A binder for this RelE/ParE family toxin, from an Algoriphagus type II toxin-antitoxin system, faces a mixed surface. Greasy side chains lie among lysines and arginines, so covering the hydrophobic patches also means accommodating positive charge.

The target sequence: MAIQTLQETVNFLRNSWNDGIVDKFYDLVDQKIDRVQDNPNIGFKVKNSQIRRILVHPNISLFYVSKSTQIKILLIWDNRQDPKDLNEKLKNQE

The starting antibody Fv: VH: EVQLQQSGAELVKPGASVKLSCTASGFDIRDVTMHWVKQRPEKGLEWIGRIVPEHDDTKYDPKFQDKATITADTSSNTAYLQLSSLTSEDTAVYYCAGGDPYFLFYWGQGTTLTVSS VL: DIQMTQSPASLSASVGETVTITCRASGNIKELLAWYQQKQGKSPQLLVYNADALKDGVPSRFSGSGSGTQYSLKINSLQPEDFGSYYCQHDDNGPVTFGGGTKLEIK

Predicted structure:
């Protein structure tokens, strides 16, 4: 799921970005995952759920949950897309 | 504990510039969007703009495009608002706020700016 | 750009009463709406986000509701600390738009 949404986001971005920017984007995702693993509470709660959101890029969010000592990455999302589609994807993760 | 600590009150003359600061503790400003909000006496809240500090990415309300400059220094965990060519219309309380892409979860205490001849 | 119309502009109520404040958007904002409380002389504070989600630590007497273009903040059993100003807010990847505010005064 998270790998699929990452790939969908990268495919969308390739229409607007060169390959160098895409490589930096993957690095940003990895760096953000590391920060979330260090402190799972840095993201903001999404509605009345345990799902949290944090920025990877000005228009791109990473959604995750903290389970015990593990972080589950749920999806990566371009915030310019329709929030209705986001709500559909998150509904299946709860 | 999450906190946004803003710089102290300013009294300045028309035509001058001022730079207000907002220092975060309890979180890293690289992980949030930082906003500036204006509130004149007996007026509501006006959004000035925001920065995503990790990427130095800014966006402004068109009304403030030529008035305000938002910057951040991630090494000091501080966001800044610079206001230029001050007039009496700039007399207000200025708030910094931190949040996700849509909502302002943390607020500073406000900085009072008075522009007086 | 989305316009946010908040009503009423002011409201008087007694401790123990229930009040409702409304916010109308000029177009569908898809529940991307927050409510803030500003007590006299203090900074605004987030109460409700995503239309109906309470921020941690906010008393359960506050509730948000709505969809599309119509949203409400309900305060059950008003307490002395609830008097102040309330603002709705929308952001869809900027610019941020606030409602005009509602001043809630003790009767």
């Amino acid at each position: 799921m998270a790998i699929q949404t990452l790939q969908e986001t990268v495919n969308f971005l390739r229409n607007s970005w060169n390959d160098g920017i895409v490589d930096k984007f993957y690095d940003l995702v990895d760096q953000k995952i590391d920060r979330v693993q260090d402190n799972p509470n840095i993201g903001f709660k999404v509605k009345n759920s345990q799902i949290r959101r944090i920025l990877v890029h000005p228009n791109i969010s990473l959604f995750y949950v903290s389970k015990s000592t593990q972080i589950k990455i749920l999806l990566i999302w371009d915030n310019r897309q329709d929030p209705k589609d986001l709500n559909e994807k998150l509904k299946n993760q709860e | 504990e999450v906190q946004l600590q803003q710089s102290g009150a300013e009294l300045v003359k028309p035509g001058a510039s001022v730079k207000l600061s907002c220092t975060a503790s309890g979180f890293d400003i690289r992980d949030v969007t930082m906003h500036w909000v204006k509130q004149r006496p007996e007026k509501g809240l006006e959004w000035i703009g925001r920065i995503v500090p990790e990427h130095d990415d800014t966006k402004y309300d068109p009304k403030f495009q030529d008035k305000a400059t938002i910057t951040a220094d991630t090494s000091s965990n501080t966001a800044y608002l610079q206001l230029s060519s001050l007039t009496s219309e700039d007399t207000a309380v200025y708030y910094c706020a931190g949040g996700d892409p849509y909502f302002l979860f943390y607020w500073g205490q406000g900085t009072t700016l008075t522009v007086s001849s | 750009d989305i316009q946010m119309t908040q009503s009423p502009a002011s409201l008087s109520a007694s401790v123990g009463e229930t009040v409702t404040i409304t916010c109308r958007a000029s177009g569908n904002i898809k529940e991307l709406l927050a409510w803030y409380q500003q007590k006299q002389g203090k900074s605004p504070q987030l109460l409700v986000y995503n239309a109906d989600a309470l921020k941690d630590g906010v008393p359960s007497r506050f509730s948000g509701s709505g969809s599309g273009t119509q949203y409400s903040l309900k305060i059950n059993s008003l307490q002395p600390e609830d008097f102040g100003s309330y603002y709705c807010q929308h952001d869809d990847n900027g610019p941020v738009t606030f409602g005009g505010g509602t001043k809630l005064e003790i009767k």

Every structure and binding verdict here came from computation, not measurement. Numbering is sequential along each chain, and binder residues are labelled heavy or light.

## Round 1: heavy 52 and 101

The binder with heavy V52->I and P101->F was predicted to fall far short of the baseline, the starting design. Heavy V52 had rested on target L55 and P58, and heavy P101 on target R53, L55 and N79. Phenylalanine may have crowded that spot, but the variant could not be placed reliably.

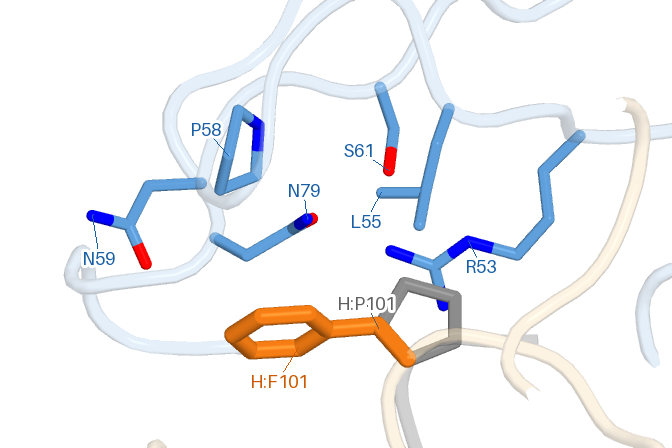
Heavy P101->F near target R53, L55 and N79, with the old side chain gray, the new one orange and target residues blue. In every panel, a dashed line is a polar contact in that particular model; some don't hold up in repeat predictions, and the text doesn't count them.

## Round 2: heavy 106, light 32

Heavy Y106->A with light L32->F sharply lowered predicted affinity. The original residues had covered target F44 and P83, respectively. Alanine gave up an aromatic ring while phenylalanine added bulk, and without a dependable model, either could have been responsible.

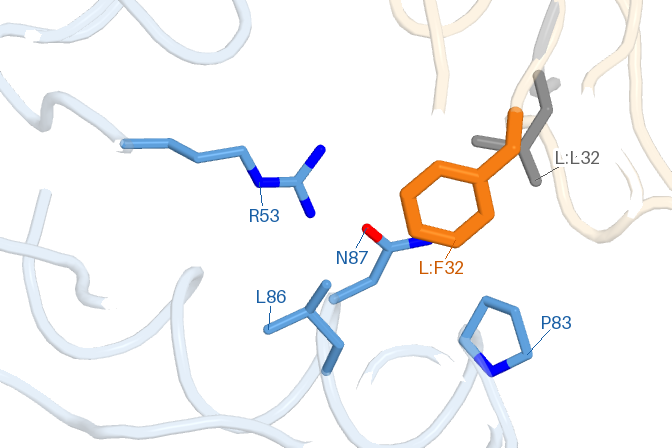
Light L32->F near target R53 and P83.

## Round 3: heavy 102, light 49

Against the baseline, heavy Y102->N with light Y49->F likely lost heavily on binding. Both tyrosines had hydrogen-bonded to target backbone, heavy Y102 at N79 and light Y49 at K45 and K47. The new arrangement was uncertain, but neither replacement had tyrosine's hydroxyl.

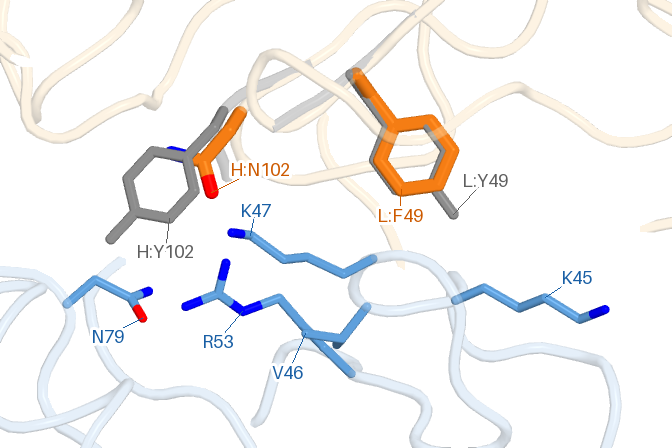
Light Y49->F and heavy Y102->N, overlaid on the earlier pose, near target K45, K47, R53 and N79.

## Round 4: heavy 55 and 57

The heavy H55->F, D57->E variant seemed, in the model, to bind about as strongly as the baseline and was not kept. Phenylalanine retained histidine's contacts with target L28, H57 and P58, trading a hydrogen bond to V56's backbone for packing. Glutamate still leaned on target P58, though heavy V52 slipped off it.

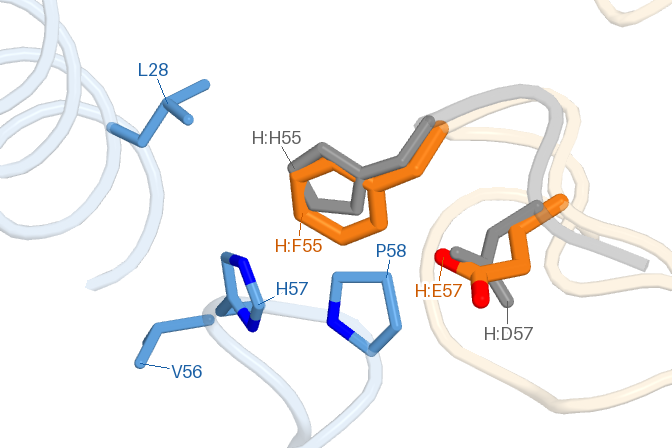
Heavy H55->F and D57->E near target L28, V56, H57 and P58.

## Round 5: CDR-H3 and the light chain

For heavy Y102->W and F105->I with light Y49->T and A53->M, the prediction was strongly unfavorable. These mutations reshaped residues lying against target R53, F44 and K47 all at once. No trustworthy pose emerged to separate their effects.

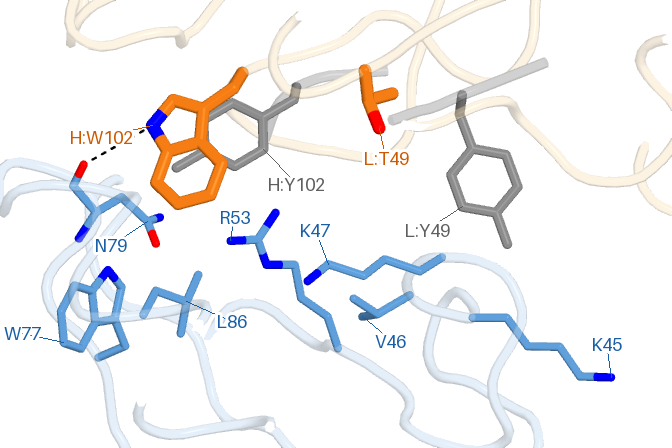
Heavy Y102->W and light Y49->T near target K47, R53 and N79.

## Round 6: heavy 101 and 102

The binder with heavy P101->V and Y102->D was predicted to underperform the baseline badly. Aspartate might seem a natural partner for target R53, but the pair removed both proline's rigidity and the ring lying against that arginine. Where the variant would sit remained unclear.

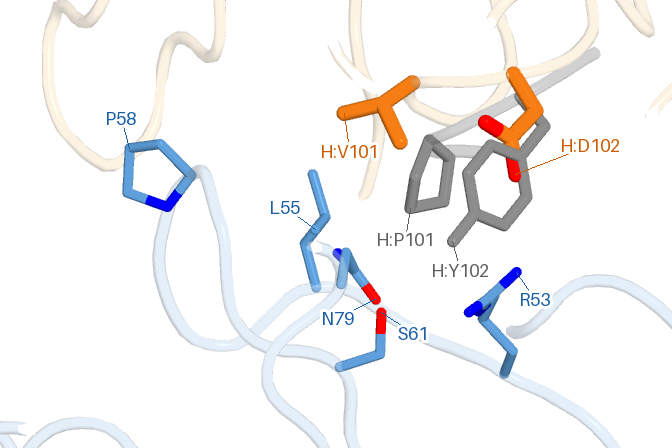
Heavy P101->V and Y102->D, overlaid on the earlier pose, near target R53, L55 and N79.

## Round 7: heavy 30 and 52

Heavy R30->D with V52->P cut computed affinity steeply. Aspartate should have relieved the like-charge pairing with target R35, while proline may have distorted CDR-H2 beside target L55 and P58. The model was too uncertain to confirm either idea.

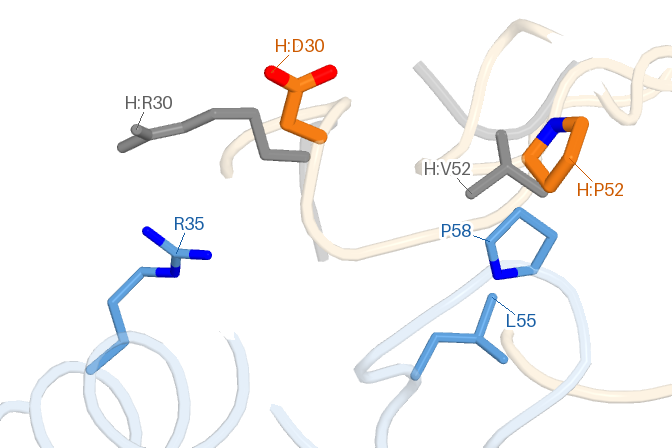
Heavy R30->D and V52->P, overlaid on the earlier pose, near target R35, L55 and P58.

## Round 8: heavy 101, light 54

Heavy P101->G with light L54->M likely lost to the baseline on binding by a wide margin. Light L54 had only grazed target N48, so suspicion fell on glycine, which lacks proline's packing surface and stiffness. No reliable pose was available to check this.

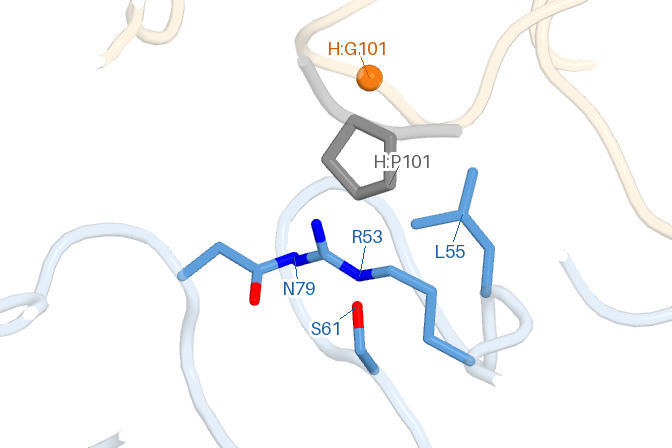
Heavy P101->G near target R53, L55 and N79.

## Round 9: three loops

The variant with heavy D31->S, T33->F and Y102->H plus light D52->S was modelled as binding less strongly than the baseline. Serine could not reproduce heavy D31's salt bridges to target K32 and R35, and heavy Y102 changed too. The other two positions had scarcely reached the target, and the new contacts were unresolved.

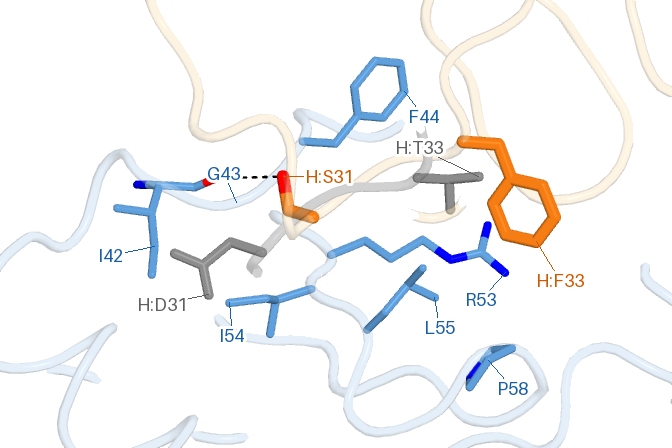
Heavy D31->S and T33->F near target I42, I54 and L55.

## Round 10: heavy 31, light 52

Heavy D31->L with light D52->T came out as highly unfavorable for predicted binding. Leucine might have suited target I54, but offered no charge for K32 and R35. That was a plausible cost, although this pose too was unreliable.

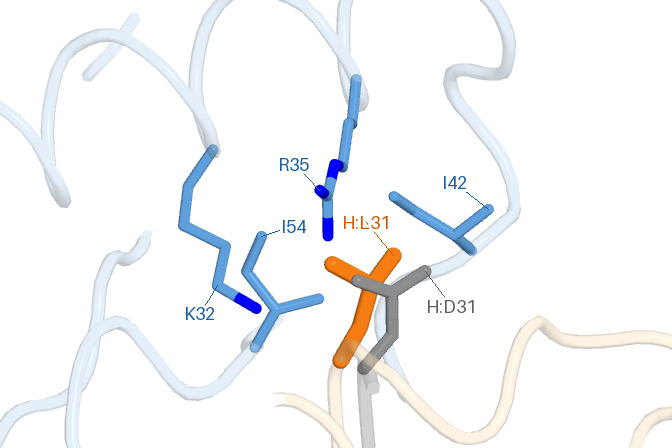
Heavy D31->L near target K32, R35, I42 and I54.

## Round 11: heavy 33 and 55

The binder with heavy T33->I and H55->F was predicted to outbind the baseline, and replaced it. Threonine had only brushed target L55, whereas isoleucine packed against it, and phenylalanine covered target L28, V56, H57 and P58. Heavy V52 lost its packing on target L55 and P58. The tie in round 4 hinted that isoleucine mattered, though a different mutation accompanied phenylalanine there.

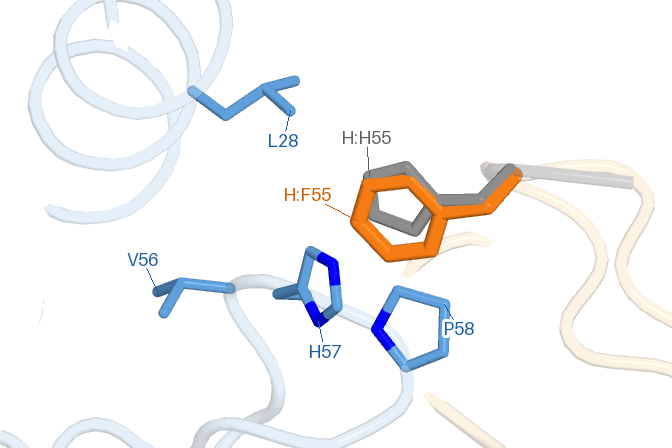
Heavy H55->F near target L28, V56, H57 and P58.

## Round 12: heavy 52, light 29

Heavy V52->I with light I29->V kept predicted affinity at baseline, and was set aside. The longer heavy I52 regained target L55 and P58, while light 29 made no lasting target contact either way. The added packing brought no evident gain.

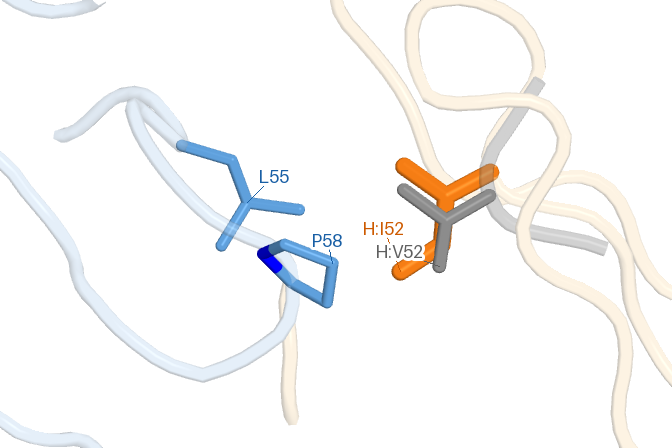
Heavy V52->I near target L55 and P58.

## Round 13: heavy 30 and 52, light 49 and 53

Against the baseline, heavy R30->W and V52->I with light Y49->D and A53->S likely won on binding, and all four were carried forward. Tryptophan replaced a like-charge pairing with packing on target R35, a sensible match since aromatic rings can stack on arginine. Heavy I52 again reached target L55 and P58.

Light S53 stayed against target K47, but light D49 hardly reached it. Salt bridges from heavy D31 to target K32 and light D52 to target K47 disappeared. Tryptophan was an appealing explanation for the gain, but was never tested alone.

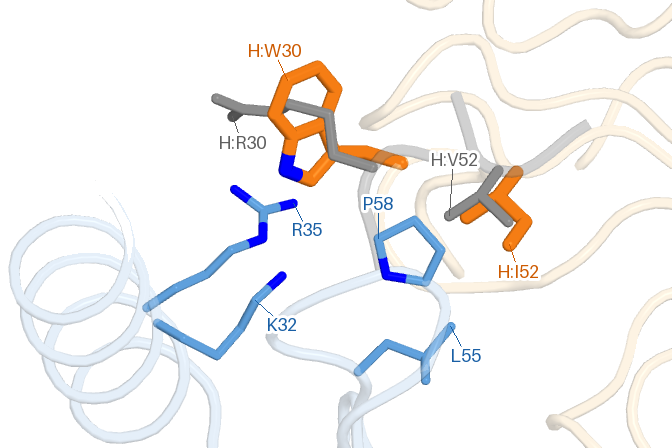
Heavy R30->W and V52->I near target K32, R35, L55 and P58.

## Round 14: heavy 105, light 53

The heavy F105->L, light S53->Y variant seemed, by prediction, to bind less strongly than the baseline. Tyrosine added hydrogen bonds to the backbone of target K47 and N48, and leucine still met target F44. However, heavy D31 and D100 stopped packing on target R35 and R53, respectively, which may have outweighed the additions.

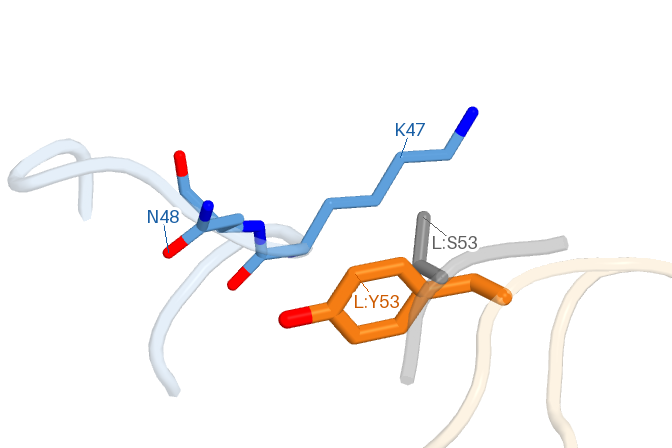
Light S53->Y near target K47 and N48.

## Round 15: heavy 31, light 30

For heavy D31->N with light K30->L, the computed effect on binding was very unfavorable. Asparagine hydrogen-bonded to target L55's backbone, but the salt bridges from heavy D31 and D28 to target R35 vanished, and heavy D100 left target F44 and R53. Leucine packed on target D82 and P83. As with serine and leucine at heavy 31, losing the charge plausibly hurt.

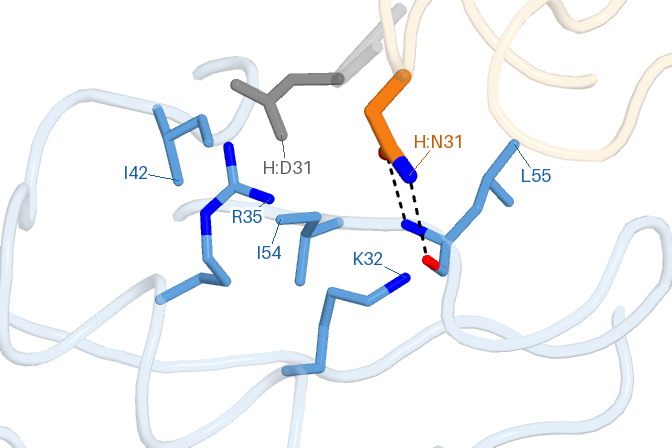
Heavy D31->N near target R35, I54 and L55.

## Round 16: heavy 28 and 100

The binder with heavy D28->Q and D100->F was expected to trail the baseline by far. Glutamine gave up a salt bridge to target R35. Phenylalanine added contacts with target I54 and L55, but heavy P101 lost target L55 and heavy Y106 lost target F44, suggesting that the ring displaced its neighbors.

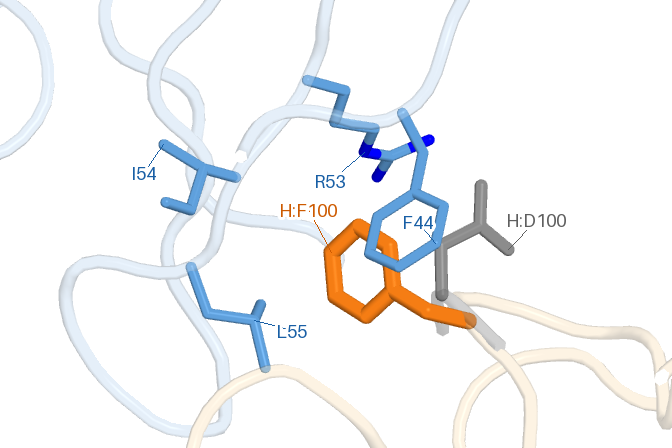
Heavy D100->F near target F44, R53, I54 and L55.

## Round 17: heavy 30 and 55, light 49 and 53

Heavy W30->R and F55->H with light D49->Y and S53->A, all returns to starting residues, lowered predicted affinity. Salt bridges to target K32, K45 and K47 appeared, but arginine again faced target R35 and histidine did not pack on target V56. Those drawbacks may have counted for more than the extra ion pairs.

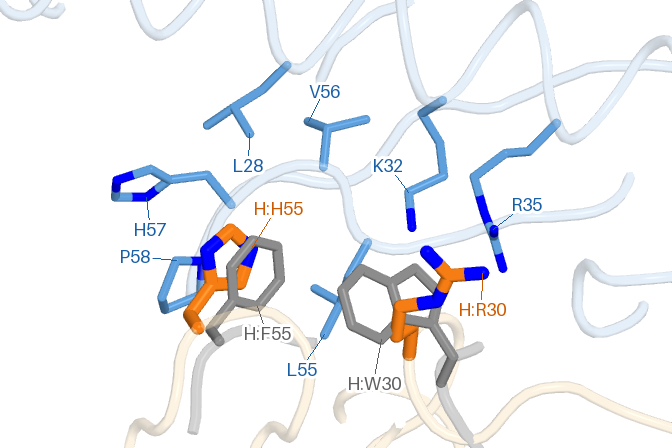
Heavy F55->H and W30->R near target L28, R35, V56 and P58.

## Round 18: heavy 57, 101 and 106, light 50

Heavy D57->I, P101->Q and Y106->L with light N50->Q likely lost badly on binding against the baseline. Heavy Q101 hydrogen-bonded to target N79 but abandoned R53 and L55. Heavy L106 missed target F44, light Q50 only skimmed target K47, and heavy I57 merely preserved contact with target P58. The lost packing probably dominated.

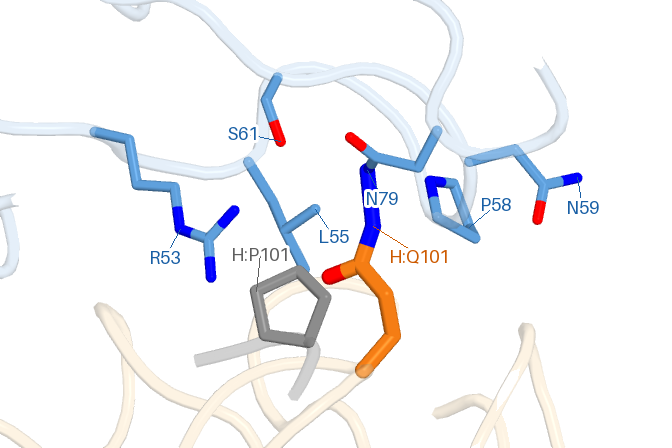
Heavy P101->Q near target R53, L55 and N79.

## What the target wants

The best design came from round 13 and carried heavy R30->W, T33->I, V52->I and H55->F with light Y49->D and A53->S. It was predicted to bind far better than the start, with moderate confidence in the modelled interface.

Its sequence: VH: EVQLQQSGAELVKPGASVKLSCTASGFDIWDVIMHWVKQRPEKGLEWIGRIIPEFDDTKYDPKFQDKATITADTSSNTAYLQLSSLTSEDTAVYYCAGGDPYFLFYWGQGTTLTVSS VL: DIQMTQSPASLSASVGETVTITCRASGNIKELLAWYQQKQGKSPQLLVDNADSLKDGVPSRFSGSGSGTQYSLKINSLQPEDFGSYYCQHDDNGPVTFGGGTKLEIK

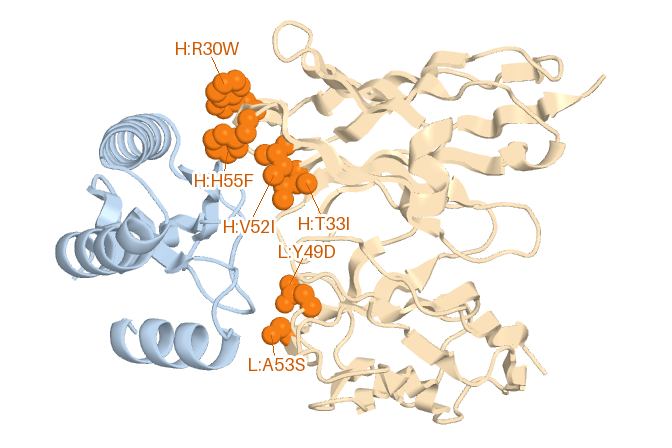
The final complex, with the target pale blue, the binder pale orange and side chains that differ from the start as orange spheres.

The predictions favored hydrophobic cover for the target's L28 and L55-to-P58 stretch, supplied by heavy I33, I52 and F55. Around target R35, they favored acids at heavy 28 and 31 and tryptophan over arginine at heavy 30, with heavy E54 pairing with target K32.

They also favored leaving CDR-H3 intact: heavy D100, P101 and Y102 against target R53, and heavy F105 and Y106 on target F44. The light chain supplied small polar residues at 50 and 53 for target K47, and K30 and L32 for target P83.

Mutations always came in groups, so individual preferences remain inferences. Still, the predictions argued against neutralizing heavy D31, replacing heavy P101 or Y102, or gaining new contacts at the expense of packing on target R35, F44 and R53.